A binder for this site had to solve a mixed chemical problem: covering exposed aromatic rings and prolines while accommodating the charged side chains and backbone polar groups beside them. The target was an aspartyl/asparaginyl/proline hydroxylase domain-containing protein from Pseudomonadota.

Target sequence: MRNFLKIADGVNVTPLLNAIYRKPELWKADDFLRKFPQGPFEDTETIYLRFQDHVPCETEEQVELYKQNKLAGYDLHECPWREEAKELPEARAHIMTLMAATGATRLGRCMINRIKAGGRIFPHADSPWHASYWDRYHIVIQSEPGNVFRCGDEQVWMRPGEVWWFQNAIEHEVVNNSAEDRIHLVVDLRF

The starting design, a 65-residue helical minibinder: SDDDAKELKEVGDDFKTFDDYAAALKQMLLNQIERAKGEDKEVQEAAKKNYIDGMLFLSIAMDVH

Structure prediction before any mutation:
């Protein structure tokens, strides 16, 4: 496969899975990123562990400058730890283990994404500004049979305890044709 | 069936790309600004702020997935 690489399996993800289910309020913690219709991502919810701070743009020109990483005083790629990460030390442990194992030099976004039972993520490609800077990894927490991750002309069922890289600059989509939520820990790394 | 395949394709075409979704969200927020013109100044400024926040959201949210 060209668009997917399994880099590990057999990771013990059960402690994190249990921690997520004990704290369902974490799915609703961020107000800004949940504020708007989600479009192709309407079947998803996300816990943000590391993410960009809300930049207080006042004009569309400032938004465009930020998007190009040209807004003075801001680094588009800086993703501080969010307070929610303190509630999930199990996730931080997996993230830091992955960073150490790969030899990455910068840690970007860290997010726990779920797709509801029977839901999907519609086809899209990640933006060039993001995909040219970051390599995206998935640590699979819950993924029942019937989950399909497509990237270009390739597709896989990523299974619990596996760690994958995929080419997020190429069109991709996900179908969760199962009776359970699909839960992945998504980690952006730079080398 | 051919009818089922056509319906699935038409549903998928509603937000076929992130660009179509982004254009739809932008237009929705512009419509909110237009509707706010009949309201007080505070409502009008909130609608304008919401539009800028929406454009910022689109700049960073497409890459969550």
């Amino acid at each position: 496969m060209r668009n997917f690489l399994k880099i590990a399996d057999g990771v013990n993800v059960t402690p994190l899975l249990n921690a997520i289910y004990r704290k369902p309020e974490l799915w609703k913690a961020d107000d800004f990123l949940r504020k708007f219709p989600q479009g192709p991502f309407e079947d998803t919810e996300t816990i943000y562990l590391r993410f960009q701070d809300h930049v207080p743009c006042e004009t569309e020109e400032q938004v465009e400058l930020y998007k190009q990483n040209k807004l003075a005083g801001y680094d588009l790629h800086e993703c501080p730890w969010r307070e929610e990460a303190k509630e999930l030390p199990e996730a931080r442990a997996h993230i830091m283990t992955l960073m150490a194992a790969t030899g990455a030099t910068r840690l970007g976004r860290c997010m726990i994404n779920r797709i509801k039972a029977g839901g999907r993520i519609f086809p899209h490609a990640d933006s060039p500004w993001h995909a040219s800077y970051w390599d995206r990894y998935h640590i699979v927490i819950q993924s029942e049979p019937g989950n399909v991750f497509r990237c270009g002309d390739e597709q896989v069922w990523m299974r619990p305890g596996e760690v994958w890289w995929f080419q997020n600059a190429i069109e991709h989509e996900v179908v969760n044709n199962s009776a359970e939520d699909r839960i992945h820990l998504v980690v952006d790394l730079r080398f | 069936s051919d009818d089922d395949a056509k319906e699935l394709k038409e549903v998928g075409d509603d937000f076929k790309t992130f660009d179509d979704y982004a254009a739809a969200l932008k237009q929705m927020l512009l419509n909110q600004i237009e509707r706010a013109k009949g309201e007080d100044k505070e409502v009008q400024e909130a609608a304008k702020k919401n539009y800028i926040d929406g454009m910022l959201f689109l700049s960073i949210a497409m890459d969550v997935h």

All structures and binding effects here were model predictions, and experiments might show otherwise.

The first variant, p.Tyr21Asn, replaced a ring in the binder's helix 2 that lay along target Pro37 through Pro40 and hydrogen-bonded to the Pro37 backbone. It was a poorer predicted binder than the start. Asparagine kept the hydrogen bond but lost target Gln38 and Pro40, suggesting that the ring's coverage mattered.

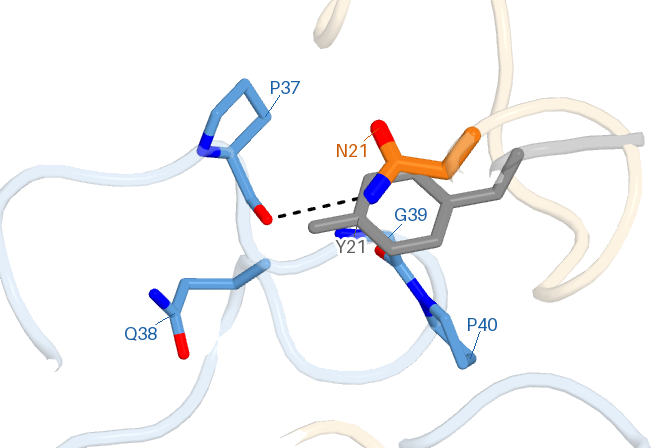
Binder p.Tyr21Asn beside target Pro37 through Pro40, with the old side chain gray, the new one orange and target residues blue. Here and below, any dashes link polar atoms that lie close in one sampled model; the text follows the consensus of the predictions, so the two can differ.

Next, p.Phe57Lys altered a helix 3 contact with target Phe32, Leu33 and Phe36, while p.His65Tyr changed the terminal residue, nestled among target Phe41, Thr44, Asn113 and Ile121. Together they were predicted to be harmless. Lysine packed only against Phe32, while tyrosine added target Leu33 and Thr46, so the effects may have offset each other. Like every neutral variant, this one was set aside.

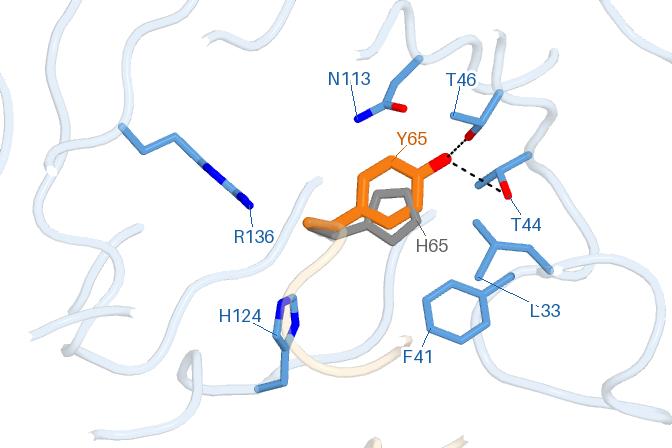
Binder p.His65Tyr among target Leu33, Phe41, Thr44, Thr46 and Asn113.

In helix 2, p.Lys26Tyr replaced a lysine salt-bridged to target Glu60. Predicted binding was essentially unchanged. Tyrosine found no lasting partner, so the bridge was probably dispensable.

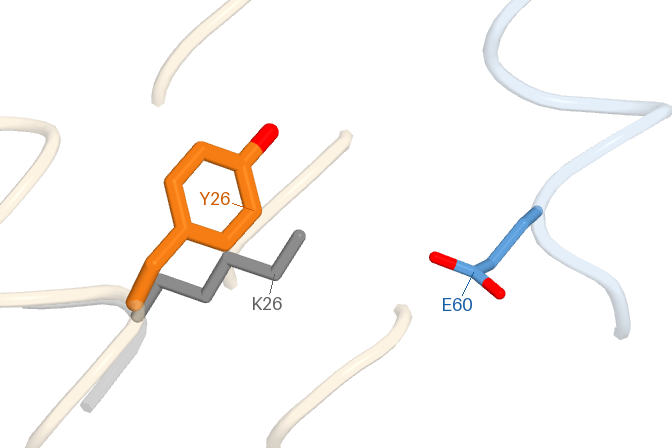
Binder p.Lys26Tyr near target Glu60.

Two helix 3 substitutions came together: p.Ile60Arg, where isoleucine touched target Phe51 and Tyr66, and p.Asp63Ser, where aspartate hydrogen-bonded to target Ser127 close to Asp126. The pair was predicted to be neutral. Arginine instead reached target Phe32 and Gln52, near the like-charged Arg82. Serine removed an acid from beside another acid, possibly compensating for the lost packing.

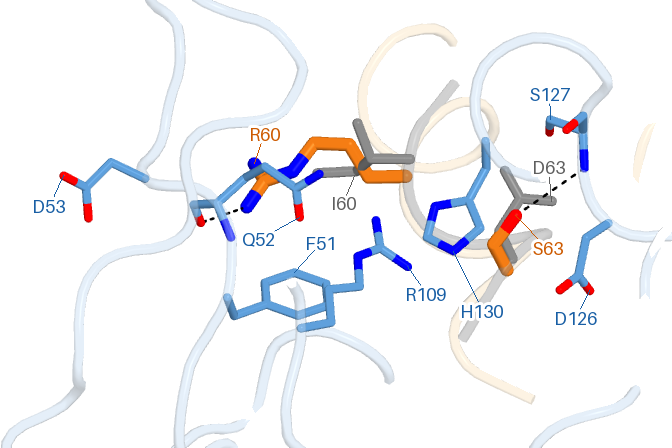
Binder p.Ile60Arg and p.Asp63Ser with target Phe51, Gln52, Asp126 and Ser127.

The substitution p.Met62Gln changed a helix 3 residue that rested against target Ser127. It was predicted to be helpful and was carried forward. Glutamine kept that contact, added target Asp126 and hydrogen-bonded to the backbone of Ala125. An amide likely suited this polar loop because it can donate a hydrogen bond, which methionine's side chain cannot.

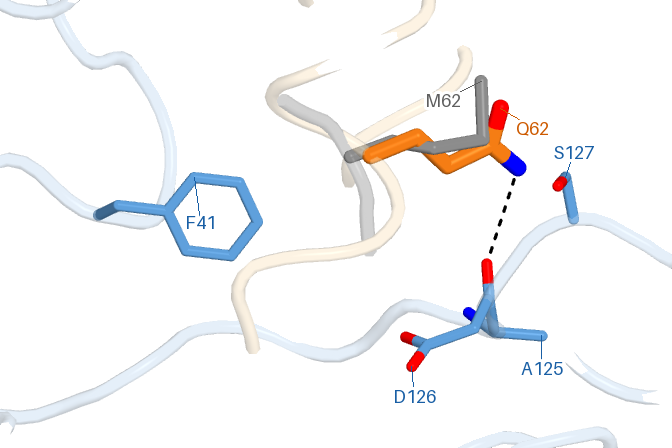
Binder p.Met62Gln beside target Ala125, Asp126 and Ser127.

On that background, p.Phe18Tyr modified a helix 2 ring touching target Pro40, Phe41 and His124, and p.Ser59Ala changed a helix 3 contact with target Lys67. This better predicted binder became the best design so far. Tyrosine retained Phe41, His124 and a backbone hydrogen bond to target Pro123, while alanine stayed against Lys67. Those contacts did not explain the gain. Alanine's preference for helices may have contributed, but neither substitution was tested alone.

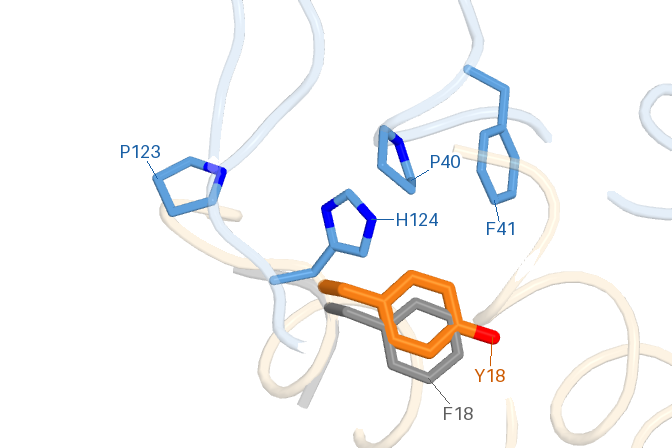
Binder p.Phe18Tyr with target Pro40, Phe41, Pro123 and His124.

In helix 3, p.Ala61Phe enlarged a residue that only grazed target Phe41, and p.Gln62Ser shortened the glutamine lying along target Ala125 through Ser127. The combination was predicted to be harmful. Phenylalanine reached target Gln38 and Phe41, but serine made only a backbone hydrogen bond to target Arg109. Losing the glutamine contacts was a plausible cause, though the added bulk could also have been responsible.

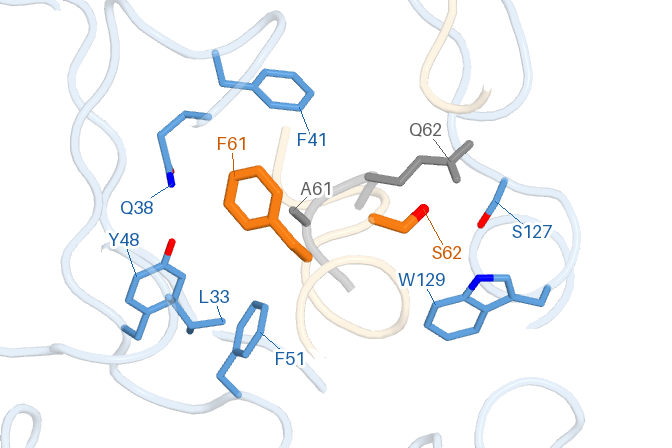
Binder p.Ala61Phe and p.Gln62Ser near target Gln38, Phe41 and Ser127.

Another variant combined p.Phe15Trp, at a loop position skimming target Phe122, with p.His65Asn, at the terminus held by target Phe41, Thr44, Asn113 and Ile121. It was neither a better nor a poorer predicted binder. Tryptophan gained target Gly39 and Pro40 while asparagine gave up Thr44 and Asn113, perhaps an even trade.

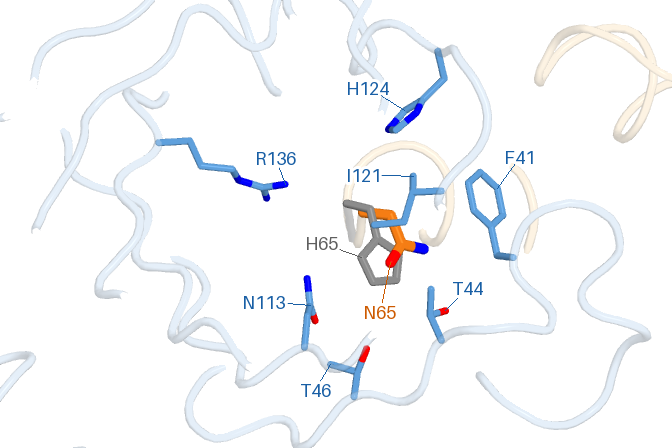
Binder p.His65Asn among target Phe41, Thr44, Asn113 and Ile121.

In helix 1, p.Leu8Val shortened a side chain touching target Pro37. This was predicted to be harmless. Valine still reached the proline, so a smaller hydrophobic group apparently sufficed.

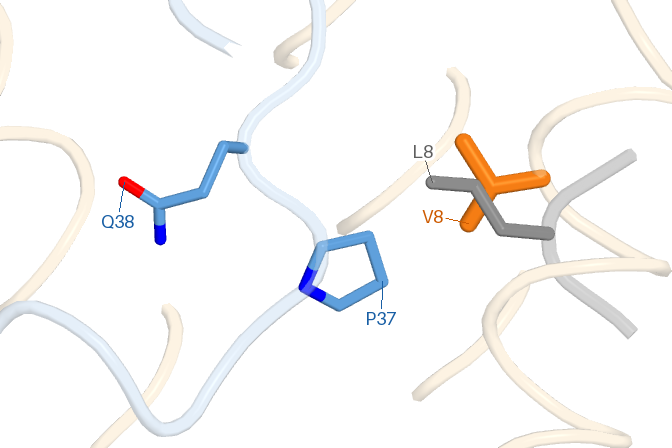
Binder p.Leu8Val beside target Pro37 and Gln38.

With p.Gly54Val, a side chain was added where helix 3 scarcely met target Phe36. The result was a poorer predicted binder. Valine contacted that ring, but binder Leu25 and Leu29 lost it, suggesting that the branched side chain obstructed a broader fit.

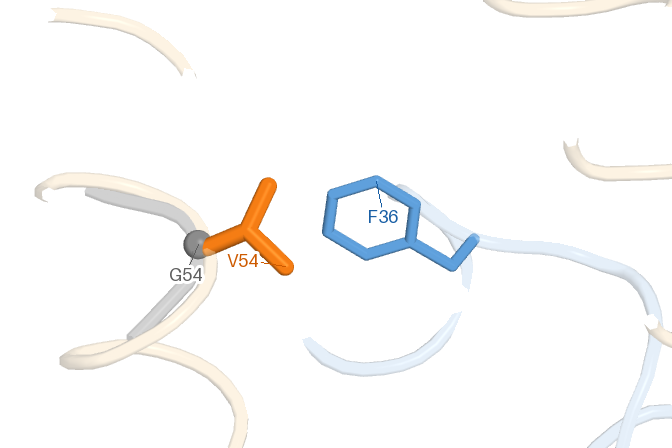
Binder p.Gly54Val beside target Phe36.

The substitution p.Asp63Asn neutralized the binder's aspartate next to target Asp126, Ser127 and His130. It made no appreciable difference to predicted binding. Asparagine preserved the hydrogen bonds, so the charge itself seemed neither necessary nor especially costly.

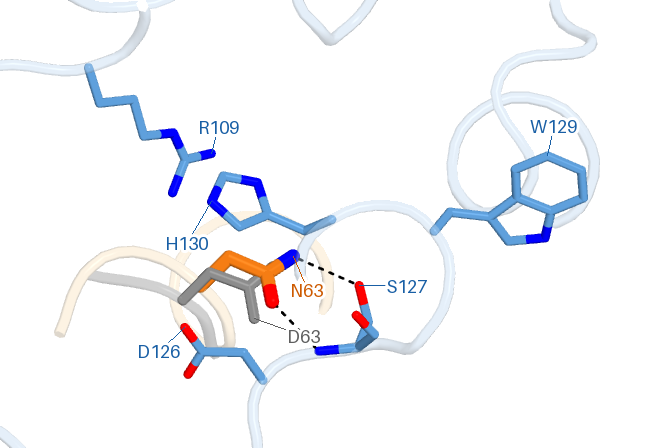
Binder p.Asp63Asn with target Arg109, Asp126, Ser127 and His130.

Earlier in helix 3, p.Ile52Met replaced a branched residue spanning target Cys57 through Glu60. It was predicted to be harmful. Methionine held only target Glu58 and Thr59, and binder Ile60 lost target Tyr66. The more rigid isoleucine probably fitted this stretch better.

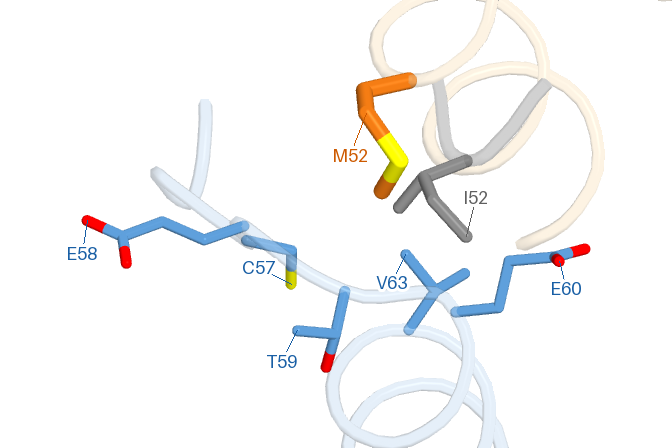
Binder p.Ile52Met along target Cys57 through Glu60.

Next, p.Phe15Pro removed the loop ring that brushed target Phe122, while p.Tyr21Phe took the hydroxyl from the ring covering target Pro37 through Pro40. Predicted binding stayed level with the best design so far. Proline made no persistent contact, and phenylalanine kept the packing without the hydrogen bond, again pointing to the ring as the useful feature.

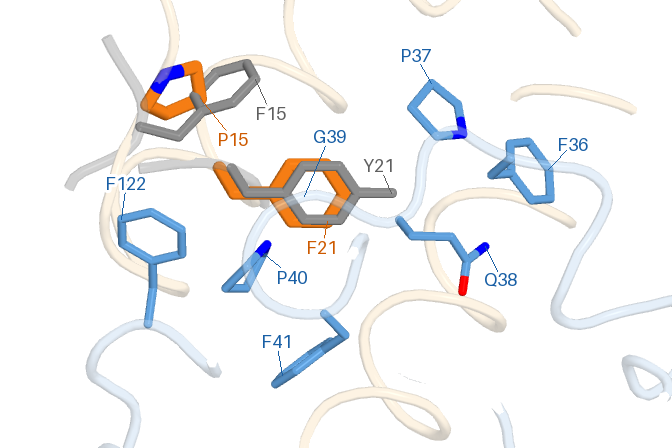
Binder p.Phe15Pro and p.Tyr21Phe with target Pro37 through Pro40 and Phe122.

Then p.Ile60Arg was tried alone, replacing the isoleucine against target Phe51 and Tyr66. This variant was a poorer predicted binder. Arginine left both rings for target Phe32 and the Gln52 backbone, probably a poor exchange for hydrophobic packing. Its earlier tolerance might have reflected the accompanying p.Asp63Ser or the different background.

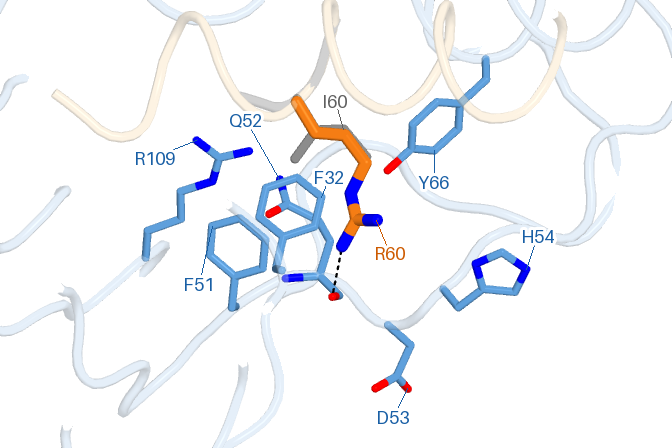
Binder p.Ile60Arg among target Phe32, Phe51, Gln52 and Tyr66.

The substitution p.Tyr21Phe, over target Pro37 through Pro40, was also paired with p.Glu39Ala, at a binder loop position with no stable target partner. The two were predicted to be harmless. Phenylalanine covered the same stretch and alanine remained unengaged, reinforcing the inference that the hydroxyl was optional.

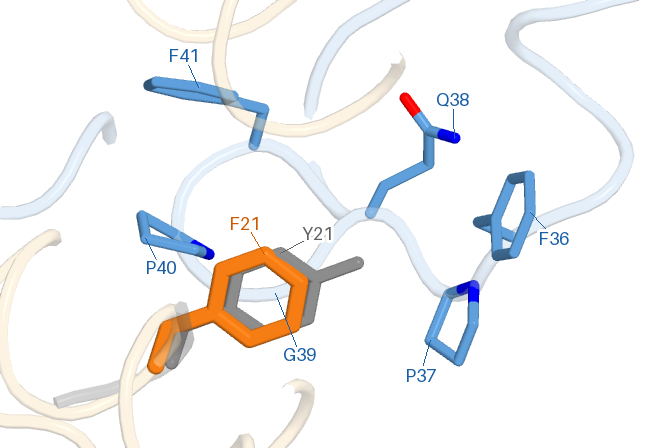
Binder p.Tyr21Phe against target Phe36 through Phe41.

With p.Asp63Leu, a hydrophobic residue replaced the aspartate hydrogen-bonded to target Ser127. The predicted effect was neutral. Leucine lost those bonds but lay against target Arg109 and His130 and kept the backbone bond to Arg136, suggesting that this position did not require polarity.

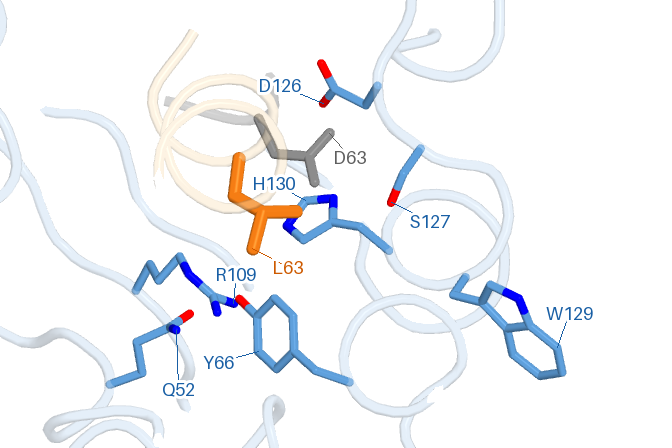
Binder p.Asp63Leu near target Arg109, Ser127 and His130.

In helix 1, p.Ala5Met lengthened a residue touching target Pro37, while in helix 3, p.Phe57Arg replaced the ring against target Phe32, Leu33 and Phe36. Together they were predicted to be harmful. Both kept their partners, methionine added target Glu42, and arginine hydrogen-bonded to the Leu33 backbone, so the contacts offered no explanation. Burying a charge might have been costly, but lysine had been tolerated there in another pair, and neither substitution was isolated.

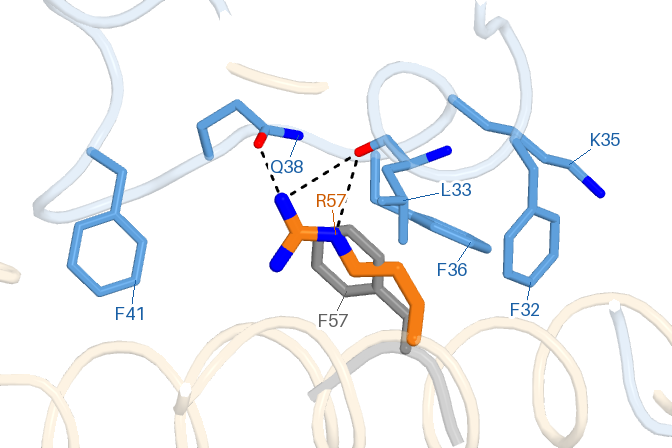
Binder p.Phe57Arg among target Phe32, Leu33, Lys35 and Phe36.

The best design overall carried p.Phe18Tyr, p.Ser59Ala and p.Met62Gln. It was a far better predicted binder than the start, with a confidently modelled interface.

Final sequence: SDDDAKELKEVGDDFKTYDDYAAALKQMLLNQIERAKGEDKEVQEAAKKNYIDGMLFLAIAQDVH

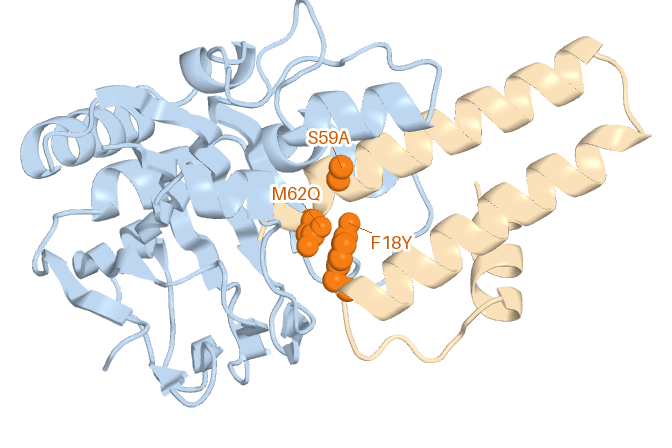
The final complex, with the target pale blue, the binder pale orange and the side chains from p.Phe18Tyr, p.Ser59Ala and p.Met62Gln as orange spheres.

For this target, the predictions favored a binder with an aromatic ring at position 21 over target Pro37 through Pro40, isoleucine at 52 along target Cys57 through Glu60, and isoleucine at 60 against target Phe51 and Tyr66. At the polar loop they favored binder Gln62, whose amide reached the backbone of target Ala125. Binder Tyr18 and Ala59 were favored as a pair, and binder Phe57 covered target Phe32, Leu33 and Phe36, although its own contribution remained uncertain.

Binder positions 8, 26 and 63 tolerated the substitutions tried, as did 15 and 65 in paired variants. The predictions argued against trading the ring at 21 for a small amide, placing methionine at 52, crowding binder Gly54 with valine or introducing arginine alone at 60. They also disfavored binder Phe61 combined with Ser62, and binder Met5 combined with Arg57.